An arginine on one helix of holo-[acyl-carrier-protein] synthase is the landmark of this site, offering a binder both a positive charge and a long aliphatic stem. The starting design against this target is a helical minibinder of 80 residues. All structures and binding effects here are computed rather than measured, so they may be mistaken.

Target sequence: MGIIGIGVDIADVPRFQEHIERVPELLDRLLTPAEQLKKNGRRRSPESLAARFSAKEALVKALQFPQIIPWQEAEVVSAFSGAPSFRLSGWVLEMFRQRGGEHVHLSITHDGDRTITYVIVEGSGPSLSPPVDQPAPPLPGTEEHDRALAQFRADVALRRQERNRMREEARRNNPG

Starting binder: SSDSDASEKERKIANELFDKLEKIQAQARKMISENDDSGLPDLIKQLKKLKKEIDDFGDDAKEFAAEQVFLALVVLEARQ

Predicted structure:
Amino acid sequence: MGIIGIGVDIADVPRFQEHIERVPELLDRLLTPAEQLKKNGRRRSPESLAARFSAKEALVKALQFPQIIPWQEAEVVSAFSGAPSFRLSGWVLEMFRQRGGEHVHLSITHDGDRTITYVIVEGSGPSLSPPVDQPAPPLPGTEEHDRALAQFRADVALRRQERNRMREEARRNNPG
Amino acid sequence: SSDSDASEKERKIANELFDKLEKIQAQARKMISENDDSGLPDLIKQLKKLKKEIDDFGDDAKEFAAEQVFLALVVLEARQ
Repeated sequence: MGIIGIGVDIADVPRFQEHIERVPELLDRLLTPAEQLKKNGRRRSPESLAARFSAKEALVKALQFPQIIPWQEAEVVSAFSGAPSFRLSGWVLEMFRQRGGEHVHLSITHDGDRTITYVIVEGSGPSLSPPVDQPAPPLPGTEEHDRALAQFRADVALRRQERNRMREEARRNNPG
Repeated sequence: SSDSDASEKERKIANELFDKLEKIQAQARKMISENDDSGLPDLIKQLKKLKKEIDDFGDDAKEFAAEQVFLALVVLEARQ
């Protein structure tokens, strides 16, 4: 078990507030009703609302999810201590588990007109970070760089073919 | 027309763009869950068309939708 992803996001609170004021329905698309209210039933501040959406963006970065997630399935909740955490459901929870995620940690801070969110994901899945002893990359504009880029593109295409082959094998072994 | 009429028109257009985006995203999620990428090129084409519609209007709320569409395109194209 180890860290399998880290994500950070910075929200510009006035900009977020302007979007919500122009299109109020946007807030309901991004946040659950519970995310919009404090425990006493009063509406959360624009700062707090922006932080909750920013947390979802940080989660997307931490797991390299496609920007197609149903935002309300990555719900930010508060513990009795007041500490924020994620409650994952549906498609987001499924993808989280397929990535090998087991625990997700969330931290939120504010500075001026901005809020900063960090997400750390722990689990049994592979790290997304390259080894620290990787070779120096070739300089752009050299023949070595162009060759490395061509090889990278070829490797991506090969992995795509292998992924497609494995998907076909899985369908044959588990017919619907 | 009044300022409130222009604001309501802009709000309606933004919500229509979000509805289109959400429908495409739901289809992409279904394709991923079912492990069937056969429709992925068509979804990318739909997202590119939607981005062009958004760029034509130049509104801040539409710019948020444009950012979401652009990021979705980057990720889906990498899957292809």

The landmark is target Arg29. In the starting model, the binder's first helix meets it with Asn15, Phe18, Asp19 and Glu22, then continues past target Ile68 to target Trp91, where the binder's own Arg29 lies. From the third helix, binder Phe64 rests among target His19, Leu26, Leu30 and Phe53. Each trial mutates the incumbent, the best binder so far, and is compared with it.

With aspartate 19 to methionine and leucine 71 to isoleucine, the binder's predicted hold on the target loosens sharply. Binder Asp19 forms a salt bridge with target Arg29, and binder Leu71 leans against target Gln67. The variant has no reliable placement, so its new contacts are unknown. Methionine cannot pair with a charge, and isoleucine branches close to the backbone, which suits a helix less well. Either could be responsible.

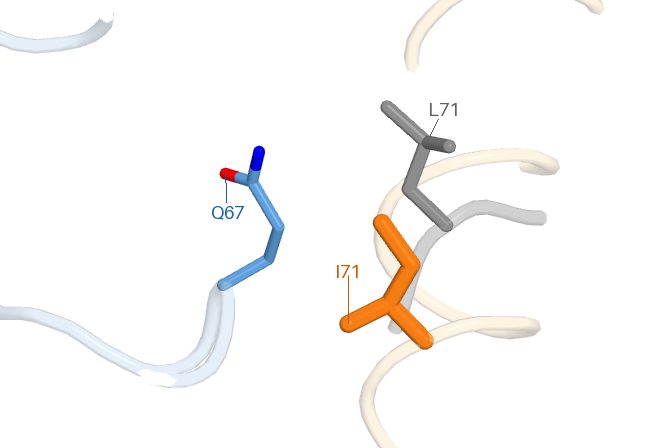
Leucine 71 to isoleucine beside target Gln67, with the old side chain gray, the new one orange and target residues blue. Throughout, dashed lines are the polar contacts of just the one model drawn; the description keeps to bonds found in a majority of the models.

Mutating serine 2 to aspartate, serine 4 to glutamate and phenylalanine 18 to leucine leaves predicted affinity about flat. Binder positions 2 and 4 have no lasting contact with the target in either form. Binder Phe18 spans target Leu26 and Arg29, while the smaller leucine keeps only the arginine. The aromatic ring seems dispensable here, but the starting design remains the incumbent.

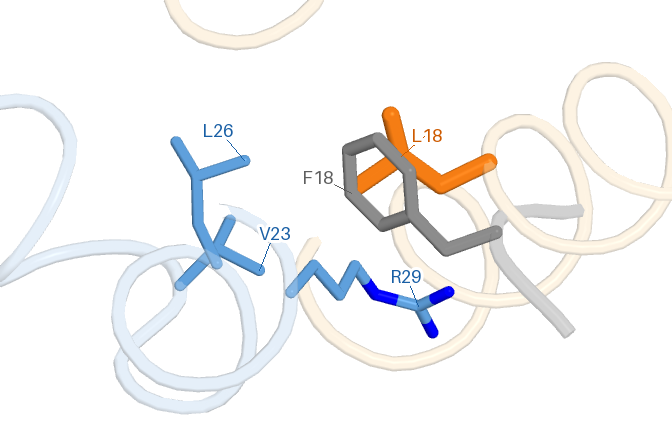
Phenylalanine 18 to leucine, with target Val23, Leu26 and Arg29.

Carrying serine 2 to aspartate, alanine 6 to leucine and glutamine 68 to lysine, the binder is expected to fall far short of the incumbent. Its position on the target becomes uncertain. Of the original residues, only binder Gln68 reaches the target, grazing Phe53, Glu57, Gln67 and Trp71. Lysine might be expected to pair with that glutamate, but a charge may be costly so near aromatic side chains. The trial does not separate this from the other mutations.

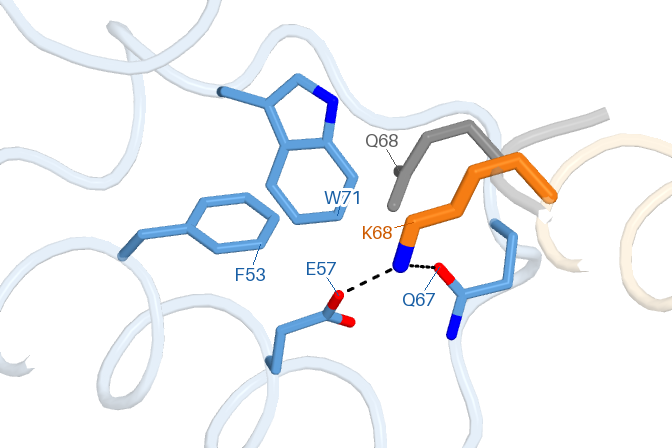
Glutamine 68 to lysine, with target Phe53, Glu57, Gln67 and Trp71.

With serine 33 to threonine and valine 75 to alanine, the modelled hold tightens. Binder Thr33 retains the hydrogen bond that serine makes to target Trp91 and adds a methyl group. Binder Ala75 sits against target Pro66, as valine does, with less bulk. Since the partners are unchanged, the contacts do not explain the gain, and neither mutation can claim it alone. Both are carried forward in the new incumbent.

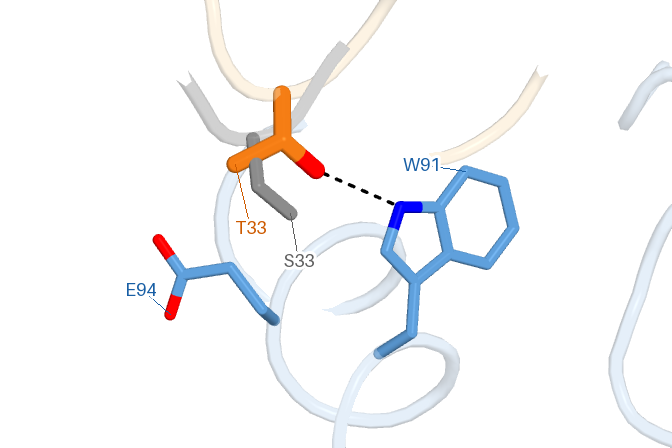
Serine 33 to threonine, with target Trp91 and Glu94.

Changing serine 2 to aspartate, alanine 6 to leucine and alanine 65 to arginine sends predicted affinity steeply down. None of the replaced residues holds a steady target contact, and the variant cannot be placed with confidence. Binder position 65 adjoins Phe64, so a long, charged side chain might crowd the largely hydrophobic patch that the ring occupies. That remains a guess.

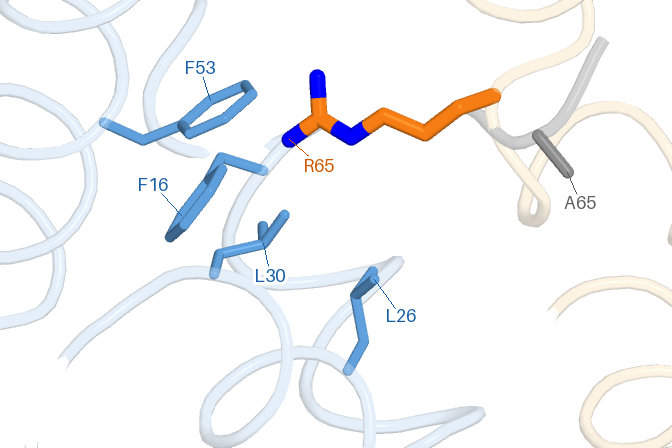
Alanine 65 to arginine, with the variant laid onto the earlier pose beside target Phe16, Leu26, Leu30 and Phe53.

As long as glutamate 22 to arginine, glutamate 34 to proline and glutamate 63 to tyrosine are included, the binder is predicted to underperform the incumbent badly. Binder Glu22 lies along target Arg29 and pairs with its charge, Glu63 pairs with target Arg15, and Glu34 only brushes target Arg167. No trustworthy complex emerges for the variant. Each mutation has a plausible cost: arginine puts like charges together, proline disrupts a helix, and tyrosine gives up a salt bridge.

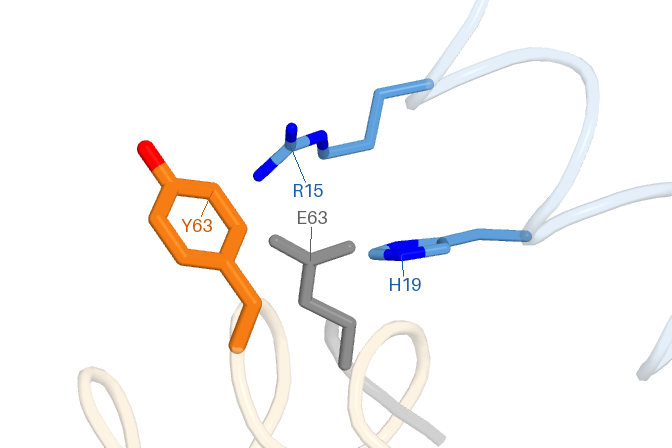
Glutamate 63 to tyrosine, with target Arg15 and His19.

With arginine 11 to glutamine, glutamate 34 to tyrosine and glutamine 68 to phenylalanine, the computed hold becomes much looser. Binder Arg11 touches target Pro24 and forms a salt bridge with target Glu25, which neutral glutamine cannot reproduce. The other mutations put large rings where binder Glu34 and Gln68 make only glancing contact. The variant's binding mode is unresolved, but both replacements of Gln68 now accompany large losses, suggesting limited room there.

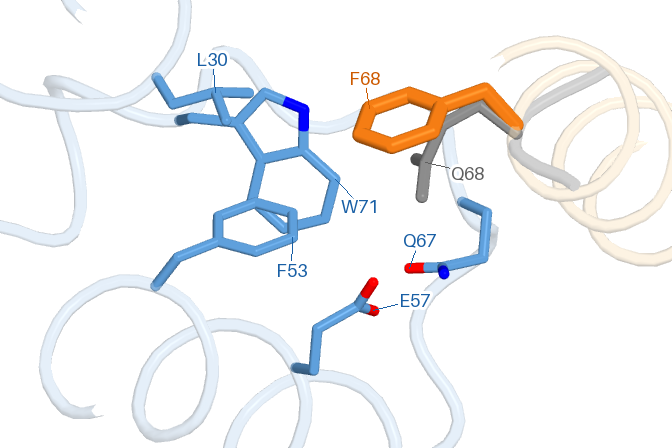
Glutamine 68 to phenylalanine, overlaid on the earlier pose with target Leu30, Phe53, Glu57, Gln67 and Trp71.

Mutating aspartate 37 to leucine, lysine 62 to leucine and phenylalanine 64 to isoleucine lowers predicted affinity by a wide margin. Binder Asp37 and Lys62 do not engage the target, whereas Phe64 nestles among target His19, Leu26, Leu30 and Phe53. Isoleucine is also hydrophobic, but it is shorter and lacks a flat face, so it probably fills that space poorly. With no dependable model of the complex, the loss of the ring is only the leading suspect.

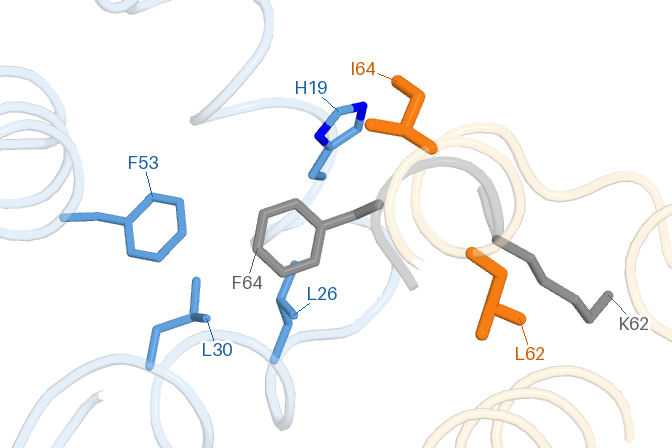
Phenylalanine 64 to isoleucine and lysine 62 to leucine, with target His19, Leu26, Leu30 and Phe53.

A binder that includes phenylalanine 18 to leucine, threonine 33 to glutamate and leucine 71 to methionine is expected to trail the incumbent by a long way. Binder Leu18 again keeps target Arg29 and loses target Leu26, and Met71 still meets target Gln67. Binder Glu33 touches target Trp91 but lacks threonine's hydrogen bond. Since Leu18 is tolerated in the second trial, suspicion falls on the lost bond or on the more flexible methionine.

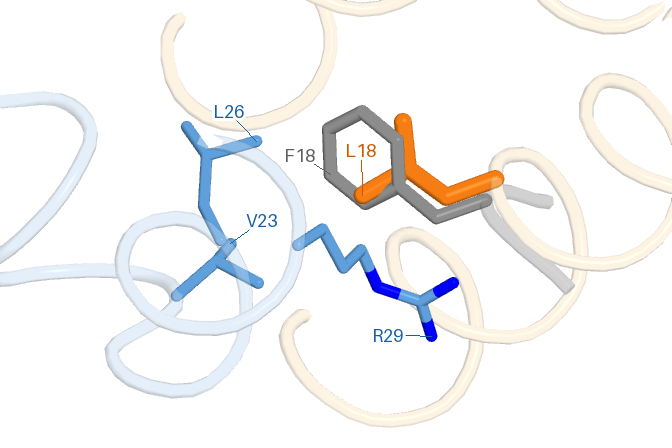
Phenylalanine 18 to leucine, with target Val23, Leu26 and Arg29.

With asparagine 35 to glutamine, alanine 61 to aspartate and arginine 79 to tyrosine, the predicted hold is essentially unchanged. Binder Asp61 adds a salt bridge to alanine's contact with target Arg22. In the binder's loop, Gln35 skims target Arg163 and Arg167, where asparagine skims only the former, and Tyr79 loses arginine's faint contact with target Arg160. The new charge pair brings no net benefit, perhaps because water competes for it, and the incumbent stays.

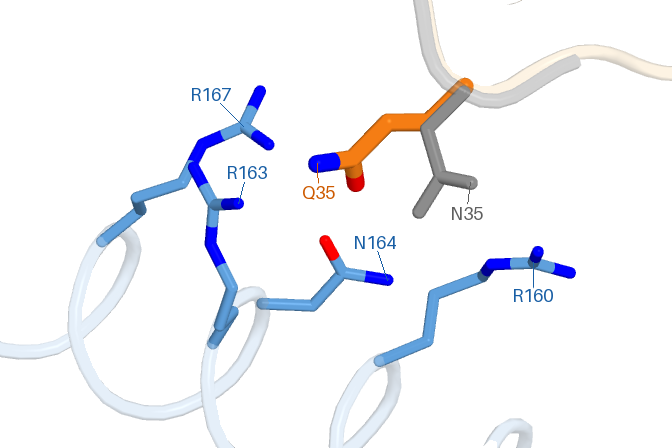
Asparagine 35 to glutamine, with the old binder laid onto the new pose near target Arg160, Arg163, Asn164 and Arg167.

Changing serine 2 to aspartate and lysine 23 to alanine keeps predicted affinity roughly level. Neither binder position contacts the target steadily, before or after. A salt bridge appears elsewhere, between binder Glu10 and target Arg22, but again an extra pairing with this arginine is not enough to displace the incumbent.

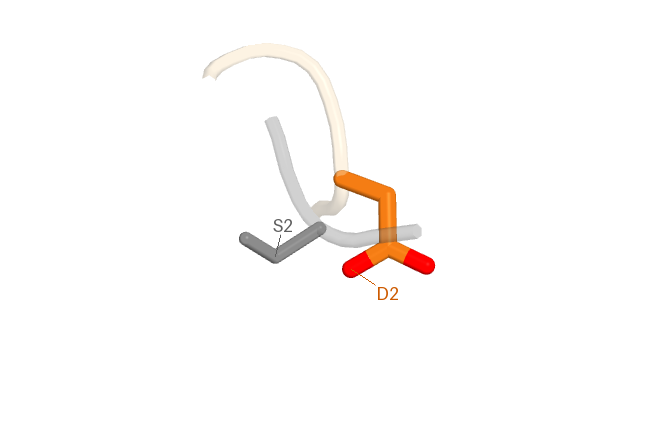
Serine 2 to aspartate, with no target residue close enough to be drawn.

As long as glutamate 22 to aspartate and alanine 28 to valine are present, the binder is predicted to bind far more weakly than the incumbent. Binder Asp22 keeps the charge but is one methylene shorter, and a salt bridge with target Arg29 dwindles to a slight touch. Binder Asn15 also loses a hydrogen bond to that arginine. Binder Val28 still meets target Ile68, but the neighboring binder Arg29 loses both its packing against Ile68 and its hydrogen bond to that residue's backbone. Too little reach at 22 and too much bulk at 28 are both reasonable explanations.

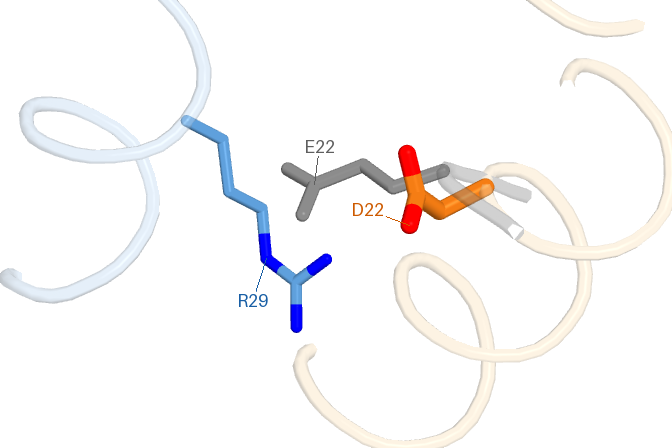
Glutamate 22 to aspartate, with target Arg29.

With serine 2 to aspartate, alanine 6 to leucine and phenylalanine 18 to leucine, the modelled hold tightens greatly. Binder Asp2 and Leu6 stay clear of the target, and Leu18 keeps target Arg29 while releasing target Leu26. The binder as a whole shifts. Its Asp60 gains packing and a salt bridge with target Arg22, and its Glu63 leaves target Arg15 and settles against target Val156. Binder Ala14 loses contact with target Val23.

Each mutation has already appeared in a neutral or losing variant, so the gain may depend on the combination and the repositioning. The result also makes Lys68 and Arg65 the likelier culprits in the earlier variants carrying Asp2 and Leu6. This design becomes the incumbent, with all three mutations kept.

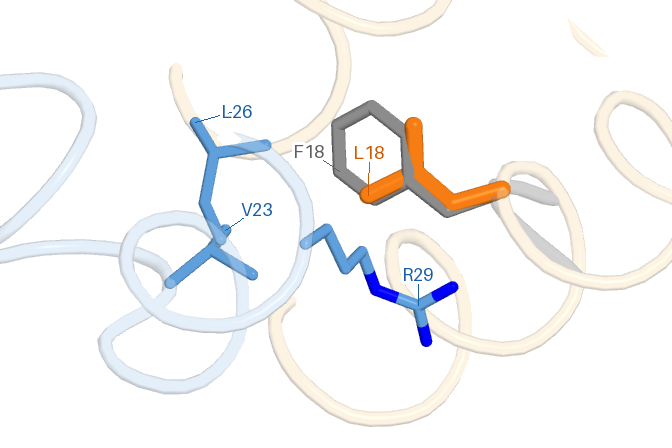
Phenylalanine 18 to leucine, with the old binder laid onto the new pose beside target Val23, Leu26 and Arg29.

Mutating asparagine 15 to glutamine, leucine 18 to methionine and glutamate 63 to isoleucine drives predicted affinity far down. In the incumbent, binder Asn15 hydrogen-bonds to target Glu25 and Arg29, and Leu18 rests on that arginine. Binder Glu63 now forms salt bridges with target Arg160 and Arg163. The variant finds no convincing fit. A longer amide may misalign the hydrogen bonds, and isoleucine cannot pair with arginines, though the methionine may contribute too.

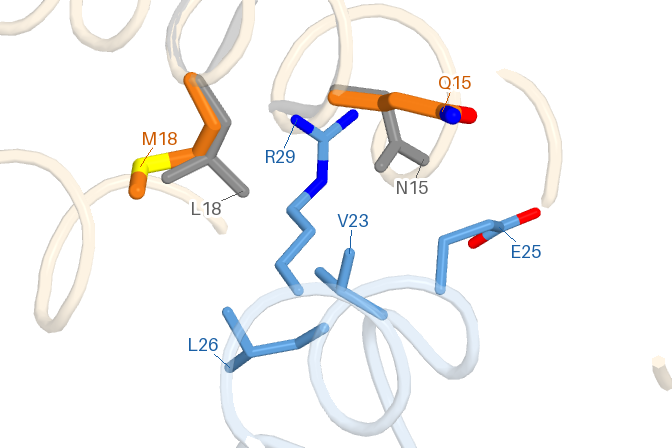
Asparagine 15 to glutamine and leucine 18 to methionine, overlaid on the earlier pose with target Val23, Glu25, Leu26 and Arg29.

Carrying glutamate 22 to glutamine, aspartate 56 to leucine and leucine 71 to valine, the binder is expected to lag far behind the incumbent. Glutamine has the length of binder Glu22 without the charge that pairs with target Arg29. Valine has less reach than binder Leu71, which now touches target Leu149 as well as Gln67. Binder Asp56 sits in a loop with no regular target partner. The variant's placement is too doubtful to show which change matters, but every replacement at 22 or 71 has accompanied a large loss.

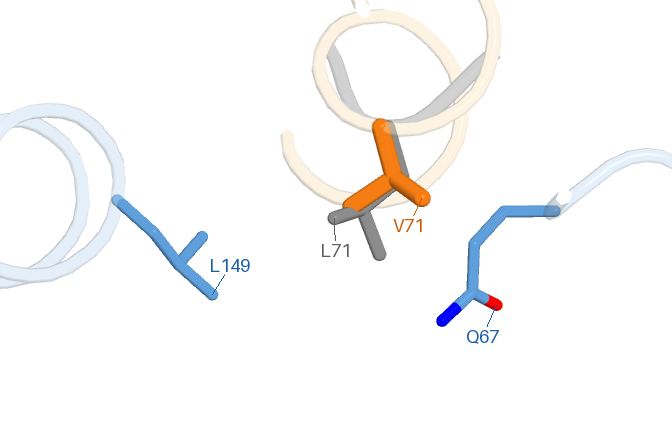
Leucine 71 to valine, overlaid on the earlier pose with target Gln67 and Leu149.

With arginine 11 to phenylalanine, aspartate 19 to alanine and arginine 29 to lysine, the predicted hold slackens severely. The first two mutations remove the charges that pair with target Glu25 and target Arg29, respectively. Binder Arg29 lies across target Ile68, Pro70 and Trp91 and hydrogen-bonds to the backbone of Ile68. Lysine keeps the charge but lacks the flat guanidinium group that probably suits this surface. No clear binding mode remains, and the losses cannot be separated.

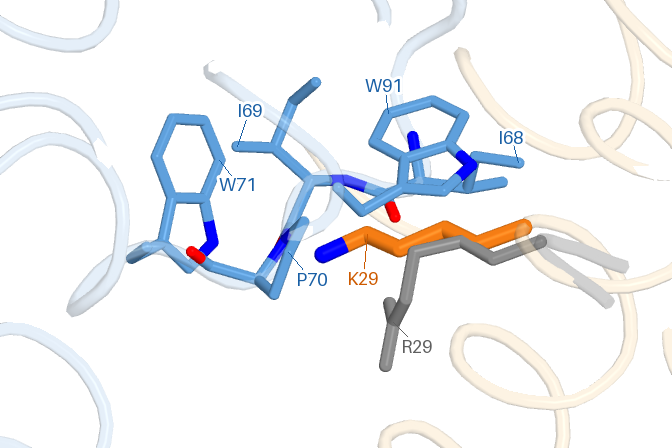
Arginine 29 to lysine, overlaid on the earlier pose with target Ile68, Ile69, Pro70, Trp71 and Trp91.

The best design overall combines serine 2 to aspartate, alanine 6 to leucine, phenylalanine 18 to leucine, serine 33 to threonine and valine 75 to alanine. It is predicted to bind far better than the starting design, with a confidently modelled interface.

Final binder: SDDSDLSEKERKIANELLDKLEKIQAQARKMITENDDSGLPDLIKQLKKLKKEIDDFGDDAKEFAAEQVFLALVALEARQ

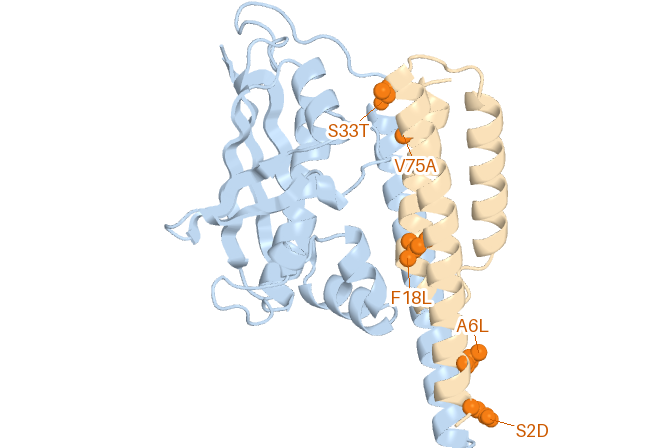
The final complex, with the target pale blue, the binder pale orange and the side chains that differ from the start as orange spheres.

The predictions favor a binder that surrounds target Arg29, with asparagine at 15, leucine at 18, aspartate at 19 and a full-length glutamate at 22, while binder Arg11 pairs with target Glu25. Near target Ile68 and Trp91, they favor a small residue at binder position 28, arginine at 29, hydrophobic Ile32 and a small hydroxyl side chain at 33. On the third helix, the preferred design has an aromatic ring at 64, leucine at 71 and alanine at 75, with Phe70 against target Ala148, Leu149 and Phe152. Binder Asp60, Glu63 and Glu67 complement the surrounding target arginines.

Because mutations are tested in groups, the cautions are inferences. The predictions argue against removing the charges at binder positions 11, 19, 22 and 63, shortening the acid at 22, shrinking the ring at 64, replacing Leu71, or putting larger side chains at 65 and 68. They favor keeping these contacts intact over adding salt bridges one at a time, and they leave room for useful changes at positions that never touch the target.